# Shaping a nanobody against phosphoribosylglycinamide formyltransferase

The nanobody in this tutorial covers a surface of loops and helices on phosphoribosylglycinamide formyltransferase from Bacteroidota, where aromatic and aliphatic side chains lie among charged ones. All structures and binding effects described here are computed predictions, with no laboratory measurement behind them.

Target sequence: MKNLVLFASGSGSNAEKIIEHFKGSDQVRITHIYCNNPSAGIIQRAERLGVPCRVFDRESYKNGTVLKEVQSLRTDWIILAGFLWLIPADFVKAFPQRIVNIHPALLPKFGGKGMYGHFVHEAVVAAGEKESGITIHYVNEHYDEGATIFQSSFPVLPSDTPEDVAKKGQVLEHRDFPKVIESLVLPASS

Starting nanobody: QVQLQESGGGLVQAGGSLRLSCAASGSIGSILIMGWYRQAPGKQRELVAAIFSDGSIIYANSVKGRFTISRDNAANTVYLQMNSLKPEDTAVYYCNVRLADDFFDFASYWGQGTQVTVSS

In silico complex, binder last:
């Protein structure tokens, strides 16, 4: 049994797809959702989905309280599913190569400090890019600089708005992220 | 609690120039990105240019070579020099700043907008 914890800052649509994907699994368990925003939509989703949701603040994140909670759950993997805060170095040290993020662009393009949320799609459209996509990657203590696990792309049309790009990307996120997580956390065996 | 004060808009003939400025004040933490957006009537607001705290810059393709963004970090002010203006540049131009604290909790603030009108 692999124990996964999800981190989220917003609506939690990726978190919901991940939870649904592993519903009834005898190999993977989503034990908790951790959320840094007491107003986030993920809180109501978690209640509906029957997954415990821990809302935490900056102090408990900074002082190691959240990390100790996550470790006490016997967590094997941390999945960042729309989580917007920087991951502290002590998390990375405690979970080496076990923290995974999804970024709404084809890294290394449109990554780095400040390149987050809807602004990514605004930048893609403004720059006249012919494609965009998603990147699933390991996390280190630097924004979007961990090793790439998976990428998937879609065409950006001249008429696409940043909202159109976001919607196209979300389709790939929902389709691909749960599958990539499964392949990553469940080693091939015969 | 950030206030943005924009200035420099107006009416100009095609081929002319304008310089927009936007000063940020209030509870200013670390400003990651300062930028300019524009919105023409009946269209969606679009990114024109952005400048990052490390000095890197993004320009919309439609303005490359004609517009120059710069920032004065000491004054928390962003500028947009608009040269070789075209009628299609006519829009309300908005200043935007994106902030982070120690944990990169992200906030976005908008100016009230300044009208730029380019006559043929």
């Amino acid at each position: 049994m692999k124990n996964l914890v999800l981190f989220a800052s917003g609506s939690g649509s990726n978190a919901e797809k991940i939870i649904e994907h592993f519903k009834g699994s005898d190999q993977v368990r989503i034990t908790h959702i951790y959320c840094n925003n007491p107003s986030a939509g993920i809180i109501q989703r978690a209640e509906r989905l029957g997954v415990p949701c821990r809302v935490f603040d900056r102090e408990s994140y900074k002082n190691g309280t959240v990390l100790k909670e996550v470790q006490s759950l016997r967590t094997d993997w941390i999945i960042l599913a729309g989580f917007l805060w920087l991951i502290p170095a002590d998390f990375v040290k405690a979970f080496p190569q076990r923290i995974v993020n999804i970024h709404p662009a084809l890294l290394p393009k449109f990554g780095g400090k400040g390149m987050y949320g809807h602004f990514v799609h605004e930048a893609v459209v403004a720059a006249g890019e012919k494609e965009s996509g998603i990147t699933i990657h390991y996390v280190n203590e630097h924004y979007d600089e961990g090793a790439t696990i998976f990428q998937s792309s879609f065409p950006v049309l001249p008429s696409d708005t940043p909202e159109d790009v976001a919607k196209k990307g979300q389709v790939l996120e929902h389709r691909d992220f749960p599958k990539v997580i499964e392949s990553l956390v469940l080693p091939a065996s015969s | 609690q950030v206030q943005l004060q924009e200035s420099g808009g107006g009416l100009v003939q095609a081929g002319g120039s304008l310089r927009l400025s936007c000063a940020a004040s209030g509870s200013i933490g670390s400003i990651l990105i300062m930028g300019w957006y524009r919105q023409a009537p009946g269209k969606q607001r679009e990114l024109v240019a952005a400048i990052f705290s490390d000095g890197s810059i993004i320009y919309a393709n439609s303005v490359k070579g004609r517009f120059t963004i710069s920032r004065d970090n000491a004054a928390n002010t962003v500028y947009l020099q608009m040269n070789s203006l075209k009628p299609e540049d006519t829009a309300v131009y908005y200043c935007n700043v994106r902030l982070a604290d120690d944990f990169f909790d992200f906030a976005s603030y908008w100016g009230q907008g300044t009208q730029v009108t380019v006559s043929s």

Residues are numbered sequentially along each chain, without an antibody numbering scheme.

At the start, the binder's Ile33, Leu47, Ala50, Phe52 and Arg98 gather around the target's Phe119. Framework residues Tyr37 and Gln44 hydrogen-bond to target Glu122 and Glu163, respectively. The binder's third hypervariable loop, CDR3, reaches another patch around target Arg58, Tyr61, Lys62, Trp85 and Leu86. Each variant is made from, and compared with, the best design so far, called the template.

## 1. F52W/D105E

What happens when F52W/D105E enlarges a ring in CDR2 and lengthens an acid in CDR3? The variant ranks better and becomes the template. Trp52 keeps the old contacts with target Met115 and Phe119 and adds a hydrogen bond to the Lys113 backbone, which phenylalanine's ring cannot donate. Glu105 retains the salt bridge to target Arg58 but loses contact with Trp85. The new bond may explain the gain, though neither change is tested alone.

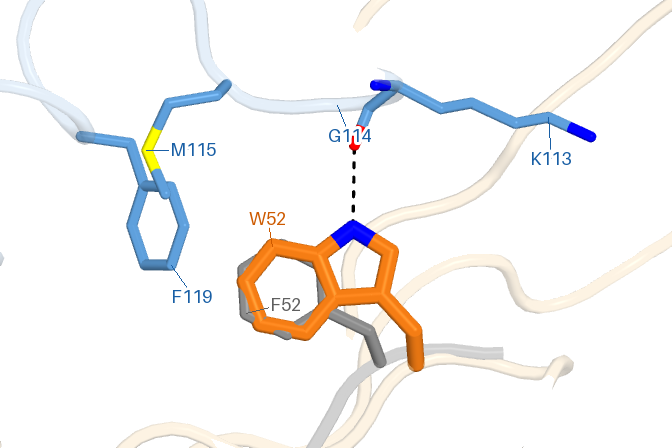
F52W is shown with the old side chain gray, the new one orange, and target Lys113, Gly114, Met115 and Phe119 blue. In every panel, a dashed line is a polar contact in that particular model; the text goes by what most predictions agree on, which may be fewer bonds.

## 2. I58L/R98W

How does I58L/R98W, which moves a branch and trades a charge for a ring, fare? It underperforms in silico and is set aside. The binder's Leu58 rests against target Ala123, which isoleucine only grazed, and Trp98 lies against target Phe119 as arginine did. Contacts with target Leu86 and Lys113 also appear elsewhere, so the contacts do not account for the decline.

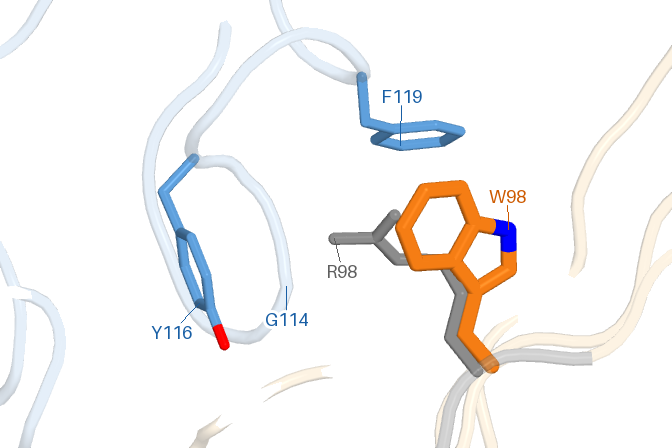
R98W is shown beside target Gly114, Tyr116 and Phe119.

## 3. F106I

What does F106I do by replacing a CDR3 ring with a smaller, branched side chain? It is predicted to improve binding and is carried forward. Phe106 leaned on target Tyr116, whereas Ile106 has no stable partner on the target. No new contact explains the gain; perhaps the loop settles more easily with less bulk.

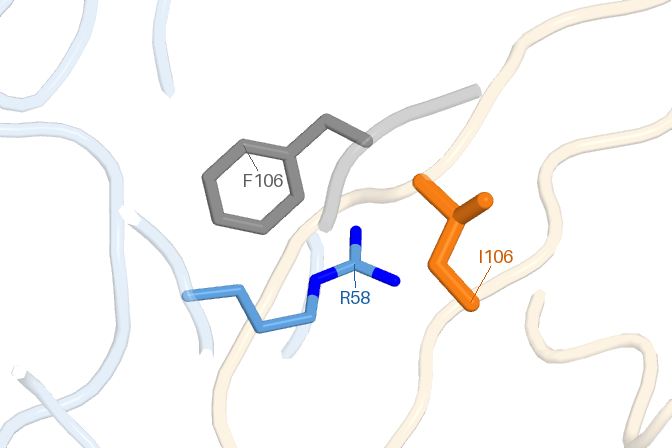
F106I is shown near target Arg58, with the old binder overlaid on the new pose.

## 4. D101W/F103Y

How does CDR3 respond to the larger side chains of D101W/F103Y? The variant ranks worse, so the template stays. Asp101 lay just within reach of target Arg58, while Trp101 makes no lasting contact. Tyr103 still meets target Lys62 but lacks the backbone hydrogen bond that Phe103 made with target Leu86. Either the missing charge or the missing bond could be responsible.

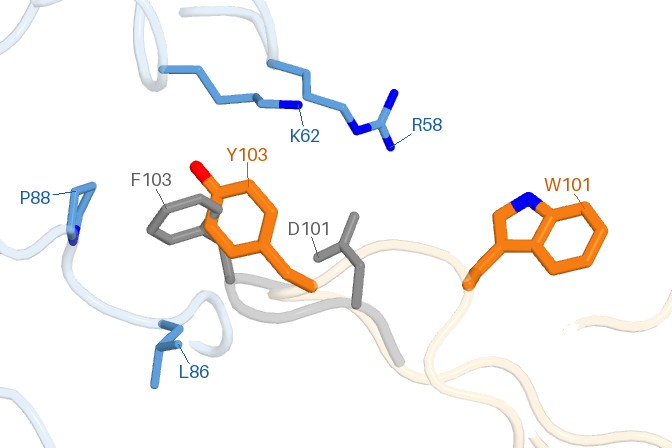
F103Y and D101W appear with target Arg58, Lys62, Leu86 and Pro88.

## 5. I33L/R98W

What follows when I33L/R98W alters two neighbors of the target's Phe119? Predicted binding is far weaker, and the pair is dropped. In the template, Ile33 fits against target Gly114 and Phe119, while Arg98 touches the same ring and hydrogen-bonds to the Gly114 backbone. The variant cannot be placed reliably on the target, so its contacts are unknown and neither change can be singled out.

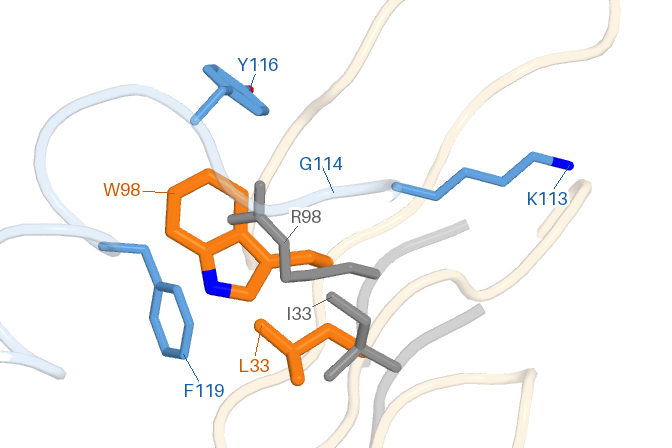
R98W and I33L appear with target Lys113, Gly114, Tyr116 and Phe119.

## 6. F103I

Does it matter if F103I makes this CDR3 position aliphatic? The variant ranks about the same, and the template keeps Phe103. Ile103 preserves the contact with target Lys62 and the backbone bond to Leu86, and also meets Arg58 and Trp85. Nearby, binder Asp102 gains a salt bridge to target Lys62, and binder Phe104 reaches target Tyr143. These additions bring no net advantage, but the ring at 103 seems replaceable.

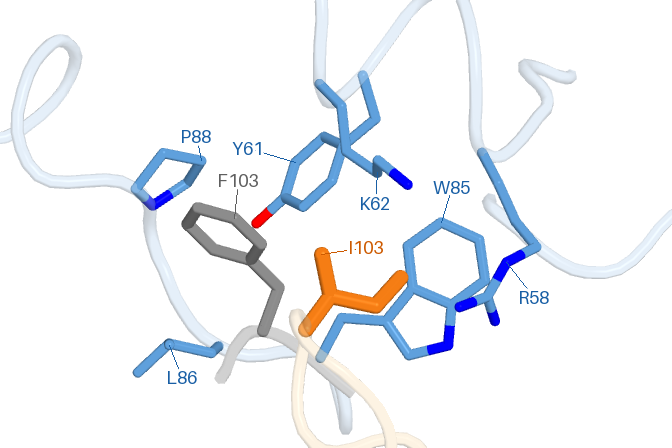
F103I is shown among target Arg58, Tyr61, Lys62, Trp85, Leu86 and Pro88.

## 7. R98I

What comes of R98I, which puts a short hydrocarbon in place of a long, charged side chain? It ranks far worse and is discarded. Arg98 hydrogen-bonds to the target's Gly114 backbone and lies against Phe119, whereas Ile98 holds on to nothing on the target. Made alone, this change suggests that the position needs arginine's reach, its polar tip, or both.

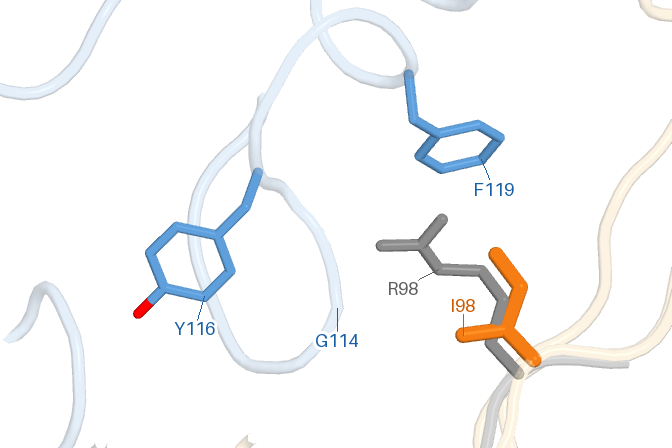
R98I is shown beside target Gly114, Tyr116 and Phe119.

## 8. D102N

What is the effect of D102N, which removes a charge while keeping nearly the same shape? It is predicted to impair binding, so Asp102 stays. The aspartate only brushes target Leu86, and asparagine makes no consistent contact. So faint a contact explains little, although the charge might influence the loop's shape or act over a longer distance.

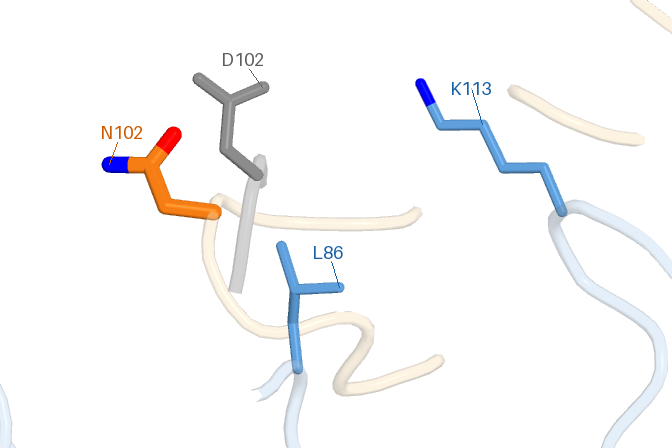
D102N is shown with target Leu86 and Lys113.

## 9. D102I

And if D102I makes the same position hydrophobic? This variant also underperforms the template in silico and is not kept. Ile102 skims target Leu86 just as aspartate does, leaving the loss unexplained by contacts. In general, a hydrophobic side chain gains little from a nearby leucine unless the two actually bury surface together.

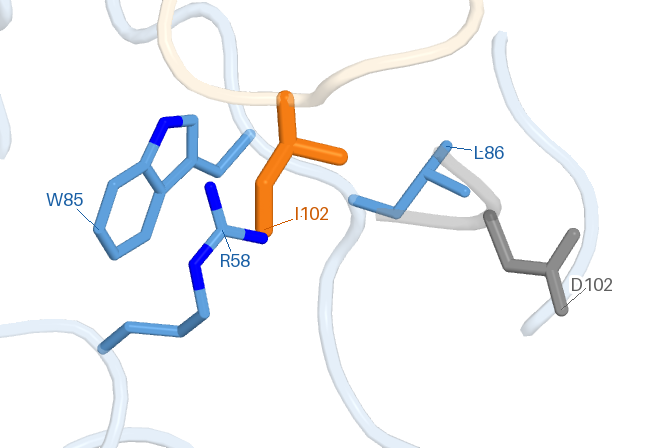
D102I appears with target Arg58, Trp85 and Leu86, with the old binder overlaid on the new pose.

## 10. D101Y

How does D101Y, an acid exchanged for an aromatic residue, affect the design? The variant is predicted to bind more weakly, and Asp101 remains. Tyr101 loses aspartate's marginal contact with target Arg58 and finds no other steady partner. Binder Asp102 forms a salt bridge with that arginine, apparently without making up the difference. A small acid may suit position 101 better than a bulky ring.

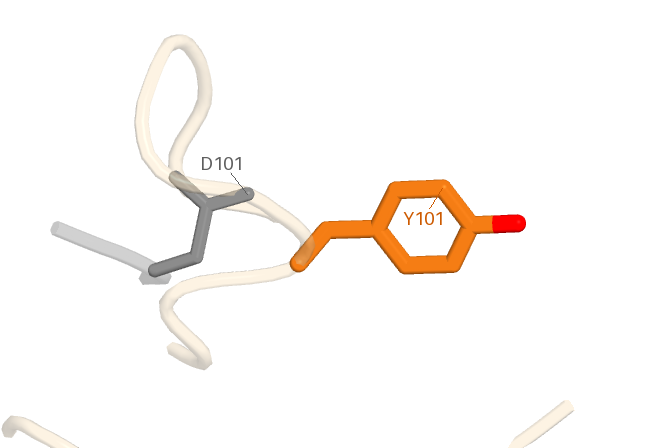
D101Y is shown with the old binder overlaid on the new pose and no target residue near enough to draw.

## 11. I58V

What happens when I58V trims a single carbon from a CDR2 side chain? The variant ranks far worse, and the template stands. The binder's Ile58 sits against target Ala123, a contact that valine does not sustain, although binder Ile106 now meets target Gly114. Because alanine projects so little from its helix, the binder probably has to supply the length needed to reach it.

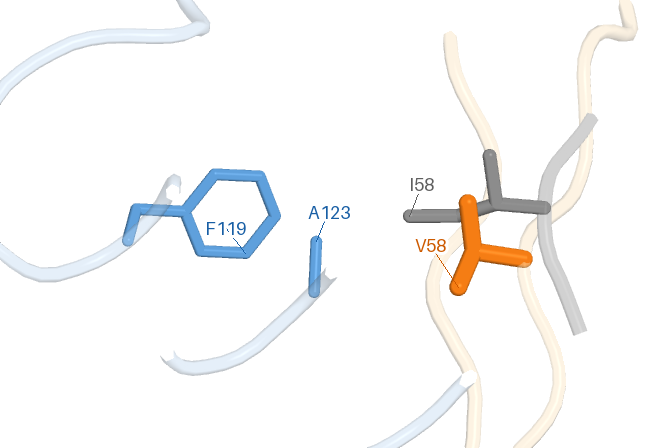
I58V is shown beside target Phe119 and Ala123.

## 12. F104G

What if F104G removes a CDR3 side chain entirely? The variant outperforms the template in silico and replaces it. Phe104 pressed against target Tyr61 and Trp85, while Gly104 makes only glancing contact with target Leu84, Leu86 and Tyr116. Binder Ile106 also comes to rest on target Gly114. Glycine allows backbone angles that other residues resist, so a better-fitting loop may outweigh the lost aromatic contacts.

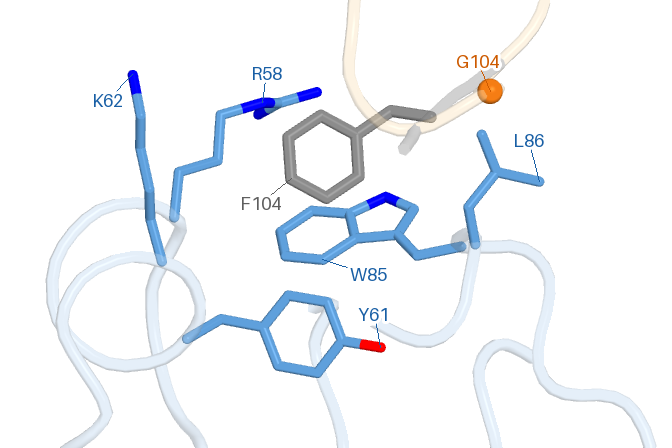
F104G is shown among target Arg58, Tyr61, Lys62, Trp85 and Leu86.

## 13. D102N

How does D102N behave now that the loop contains Gly104? Predicted binding is essentially unchanged, and the template retains aspartate. Both the old and the new side chain just graze target Leu86. The same change ranked worse in variant 8, which suggests that its effect depends on the surrounding loop.

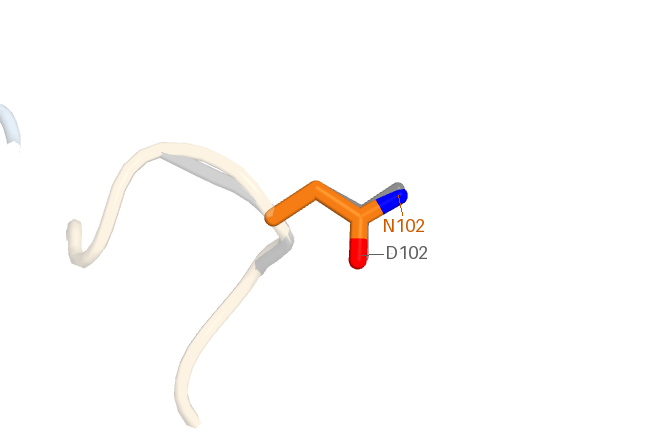
D102N is shown with no target residue close enough to draw.

## 14. A50L/D101Y

What does A50L/D101Y do by adding bulk to both CDR2 and CDR3? It ranks worse, and neither change is kept. Ala50 lightly touches target Phe119, whereas Leu50 lightly touches target Met115. Tyr101 gives up the salt bridge that Asp101 now makes with target Arg58.

The interface also shifts elsewhere. Binder Arg98 bonds to the target's Gly114 backbone, and binder Ser108 and Trp110 reach target Phe119. However, binder Ile33 leaves that ring, and binder Tyr37 and Trp52 lose their hydrogen bonds to target Glu122 and Lys113. Leucine may crowd the patch, but D101Y was already unfavorable alone on an earlier template.

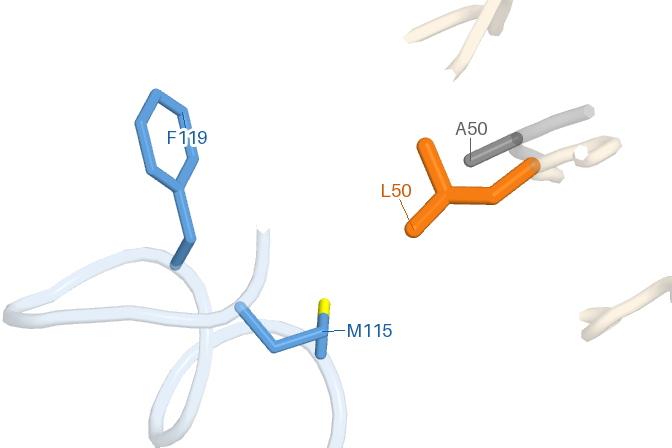
A50L is shown beside target Met115 and Phe119.

## 15. I106K

How does a positive charge, introduced by I106K, suit this part of CDR3? The change is predicted to impair binding and is left behind. In the current template, Ile106 nestles against target Gly114 and Tyr116, and its backbone hydrogen-bonds to that tyrosine. Lys106 keeps none of this, and binder Gln44 loses its bond to target Glu163. The cost of shielding a charge from water may keep lysine out of this spot.

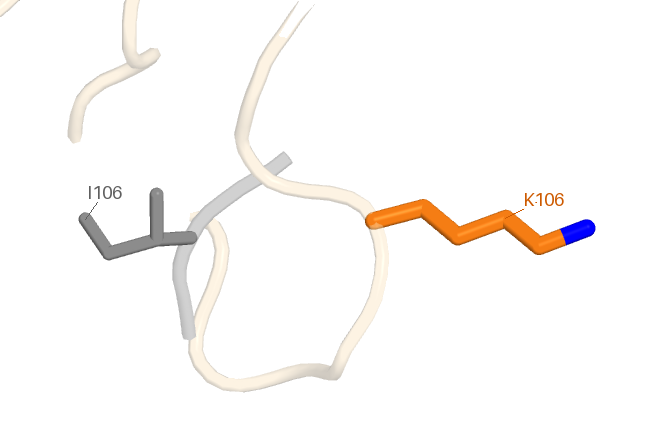
I106K is shown with the old binder overlaid on the new pose and no target residue within drawing range.

## 16. W52Q

What results when W52Q swaps the indole ring for a flexible amide? The variant is predicted to bind more weakly, so Trp52 stays. Gln52 still touches target Met115 but loses Phe119 and the bond to the Lys113 backbone. Binder Ile58 and Arg98 gain contacts with target Ala123 and Gly114, while binder Gln44 parts from target Thr161 and Glu163. Glutamine can also donate a hydrogen bond, so tryptophan's advantage probably involves its broad, rigid ring.

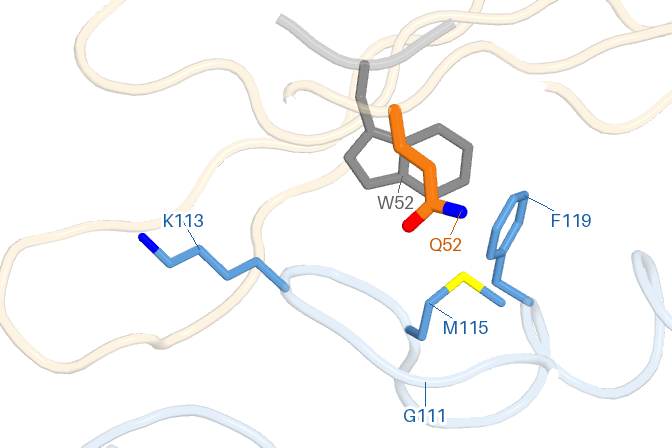
W52Q appears with target Gly111, Lys113, Met115 and Phe119.

## 17. E105Q

What happens when E105Q neutralizes an acid facing the target's Arg58? The ranking holds about level, and Glu105 is retained. Gln105 loses the salt bridge but, like glutamate, lies against target Trp85 and hydrogen-bonds to it. The charge therefore looks dispensable here, possibly because binder Asp101 can pair with the same arginine.

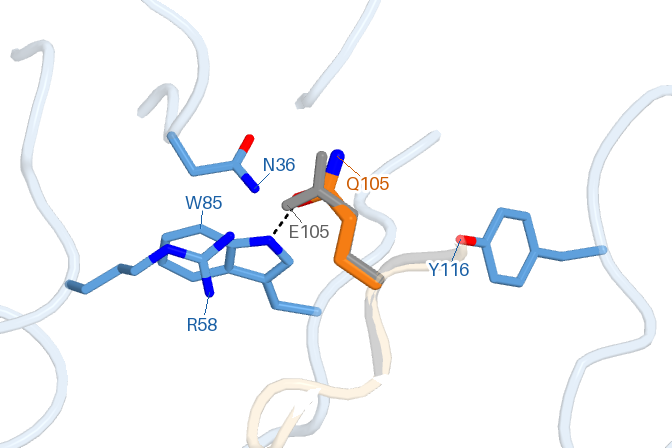
E105Q appears with target Asn36, Arg58, Trp85 and Tyr116.

## 18. I33L/G104N

How does I33L/G104N fare, moving a branch in CDR1 and restoring a side chain in CDR3? It underperforms in silico and is not adopted. Leu33 keeps isoleucine's contact with target Phe119 but loses Gly114. Asn104 exchanges glycine's faint contacts for a hydrogen bond from its backbone to target Tyr116, and binder Asp102 pairs with target Lys62. A poorer fit at 33 or a stiffer loop could outweigh these gains, but the two cannot be separated.

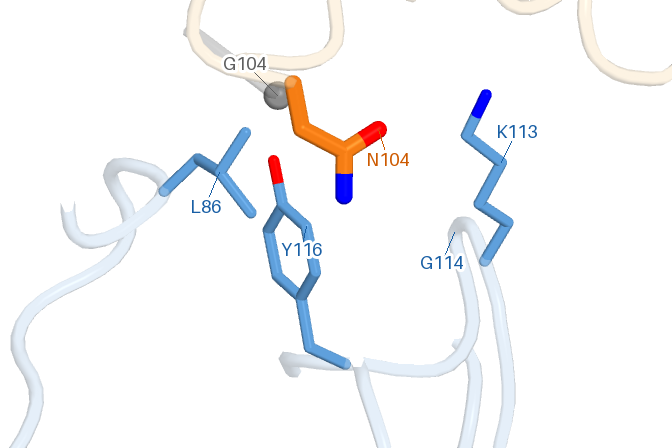
G104N appears with target Leu86, Lys113, Gly114 and Tyr116.

## The resulting design

The best design overall is variant 12, carrying F52W/F104G/D105E/F106I. It ranks far better than the starting nanobody, and its interface is predicted with confidence.

Final sequence: QVQLQESGGGLVQAGGSLRLSCAASGSIGSILIMGWYRQAPGKQRELVAAIWSDGSIIYANSVKGRFTISRDNAANTVYLQMNSLKPEDTAVYYCNVRLADDFGEIASYWGQGTQVTVSS

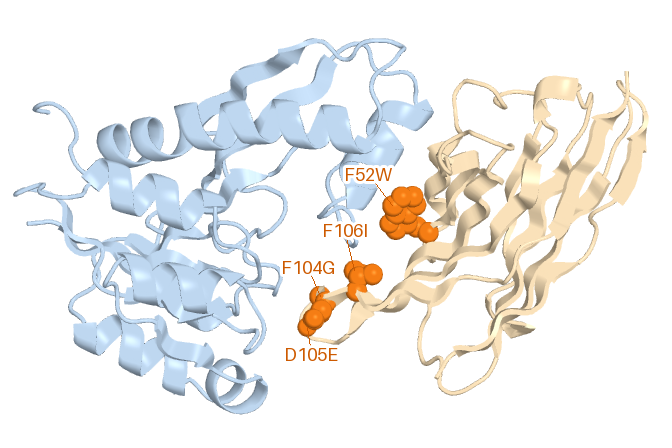
The whole final complex is shown with the target pale blue, the binder pale orange, and side chains that differ from the start as orange spheres.

## What this target wants from a binder

The predictions favor enclosing the target's Phe119 with the binder's Ile33, Leu47, Trp52 and Arg98. Position 52 does best with a broad ring that can also hydrogen-bond to the target backbone. Position 98 favors the long, charged arginine, which in the final design also forms a salt bridge with target Glu122. Isoleucine is worth keeping at binder position 58, even though its contact with target Ala123 comes and goes. Framework residues Tyr37, Gln44, Ala60 and Asn61 extend the interface, but like Leu47 they are never varied.

In CDR3, the predictions favor an acid at 101 facing target Arg58, and phenylalanine or isoleucine at 103 with its backbone bonded to target Leu86. They also favor glycine at 104, glutamate or glutamine at 105 against target Trp85, and isoleucine at 106 beside target Gly114 and Tyr116. Aspartate remains the safest choice at 102 despite its scant contact.

The clearest changes to avoid are shortening the binder's Ile58 and replacing its Arg98. Aromatic residues at 101, glutamine at 52 and lysine at 106 are also disfavored. Leucine at 33 or 50, tyrosine at 103 and asparagine at 104 deserve caution, though each is seen only alongside another change.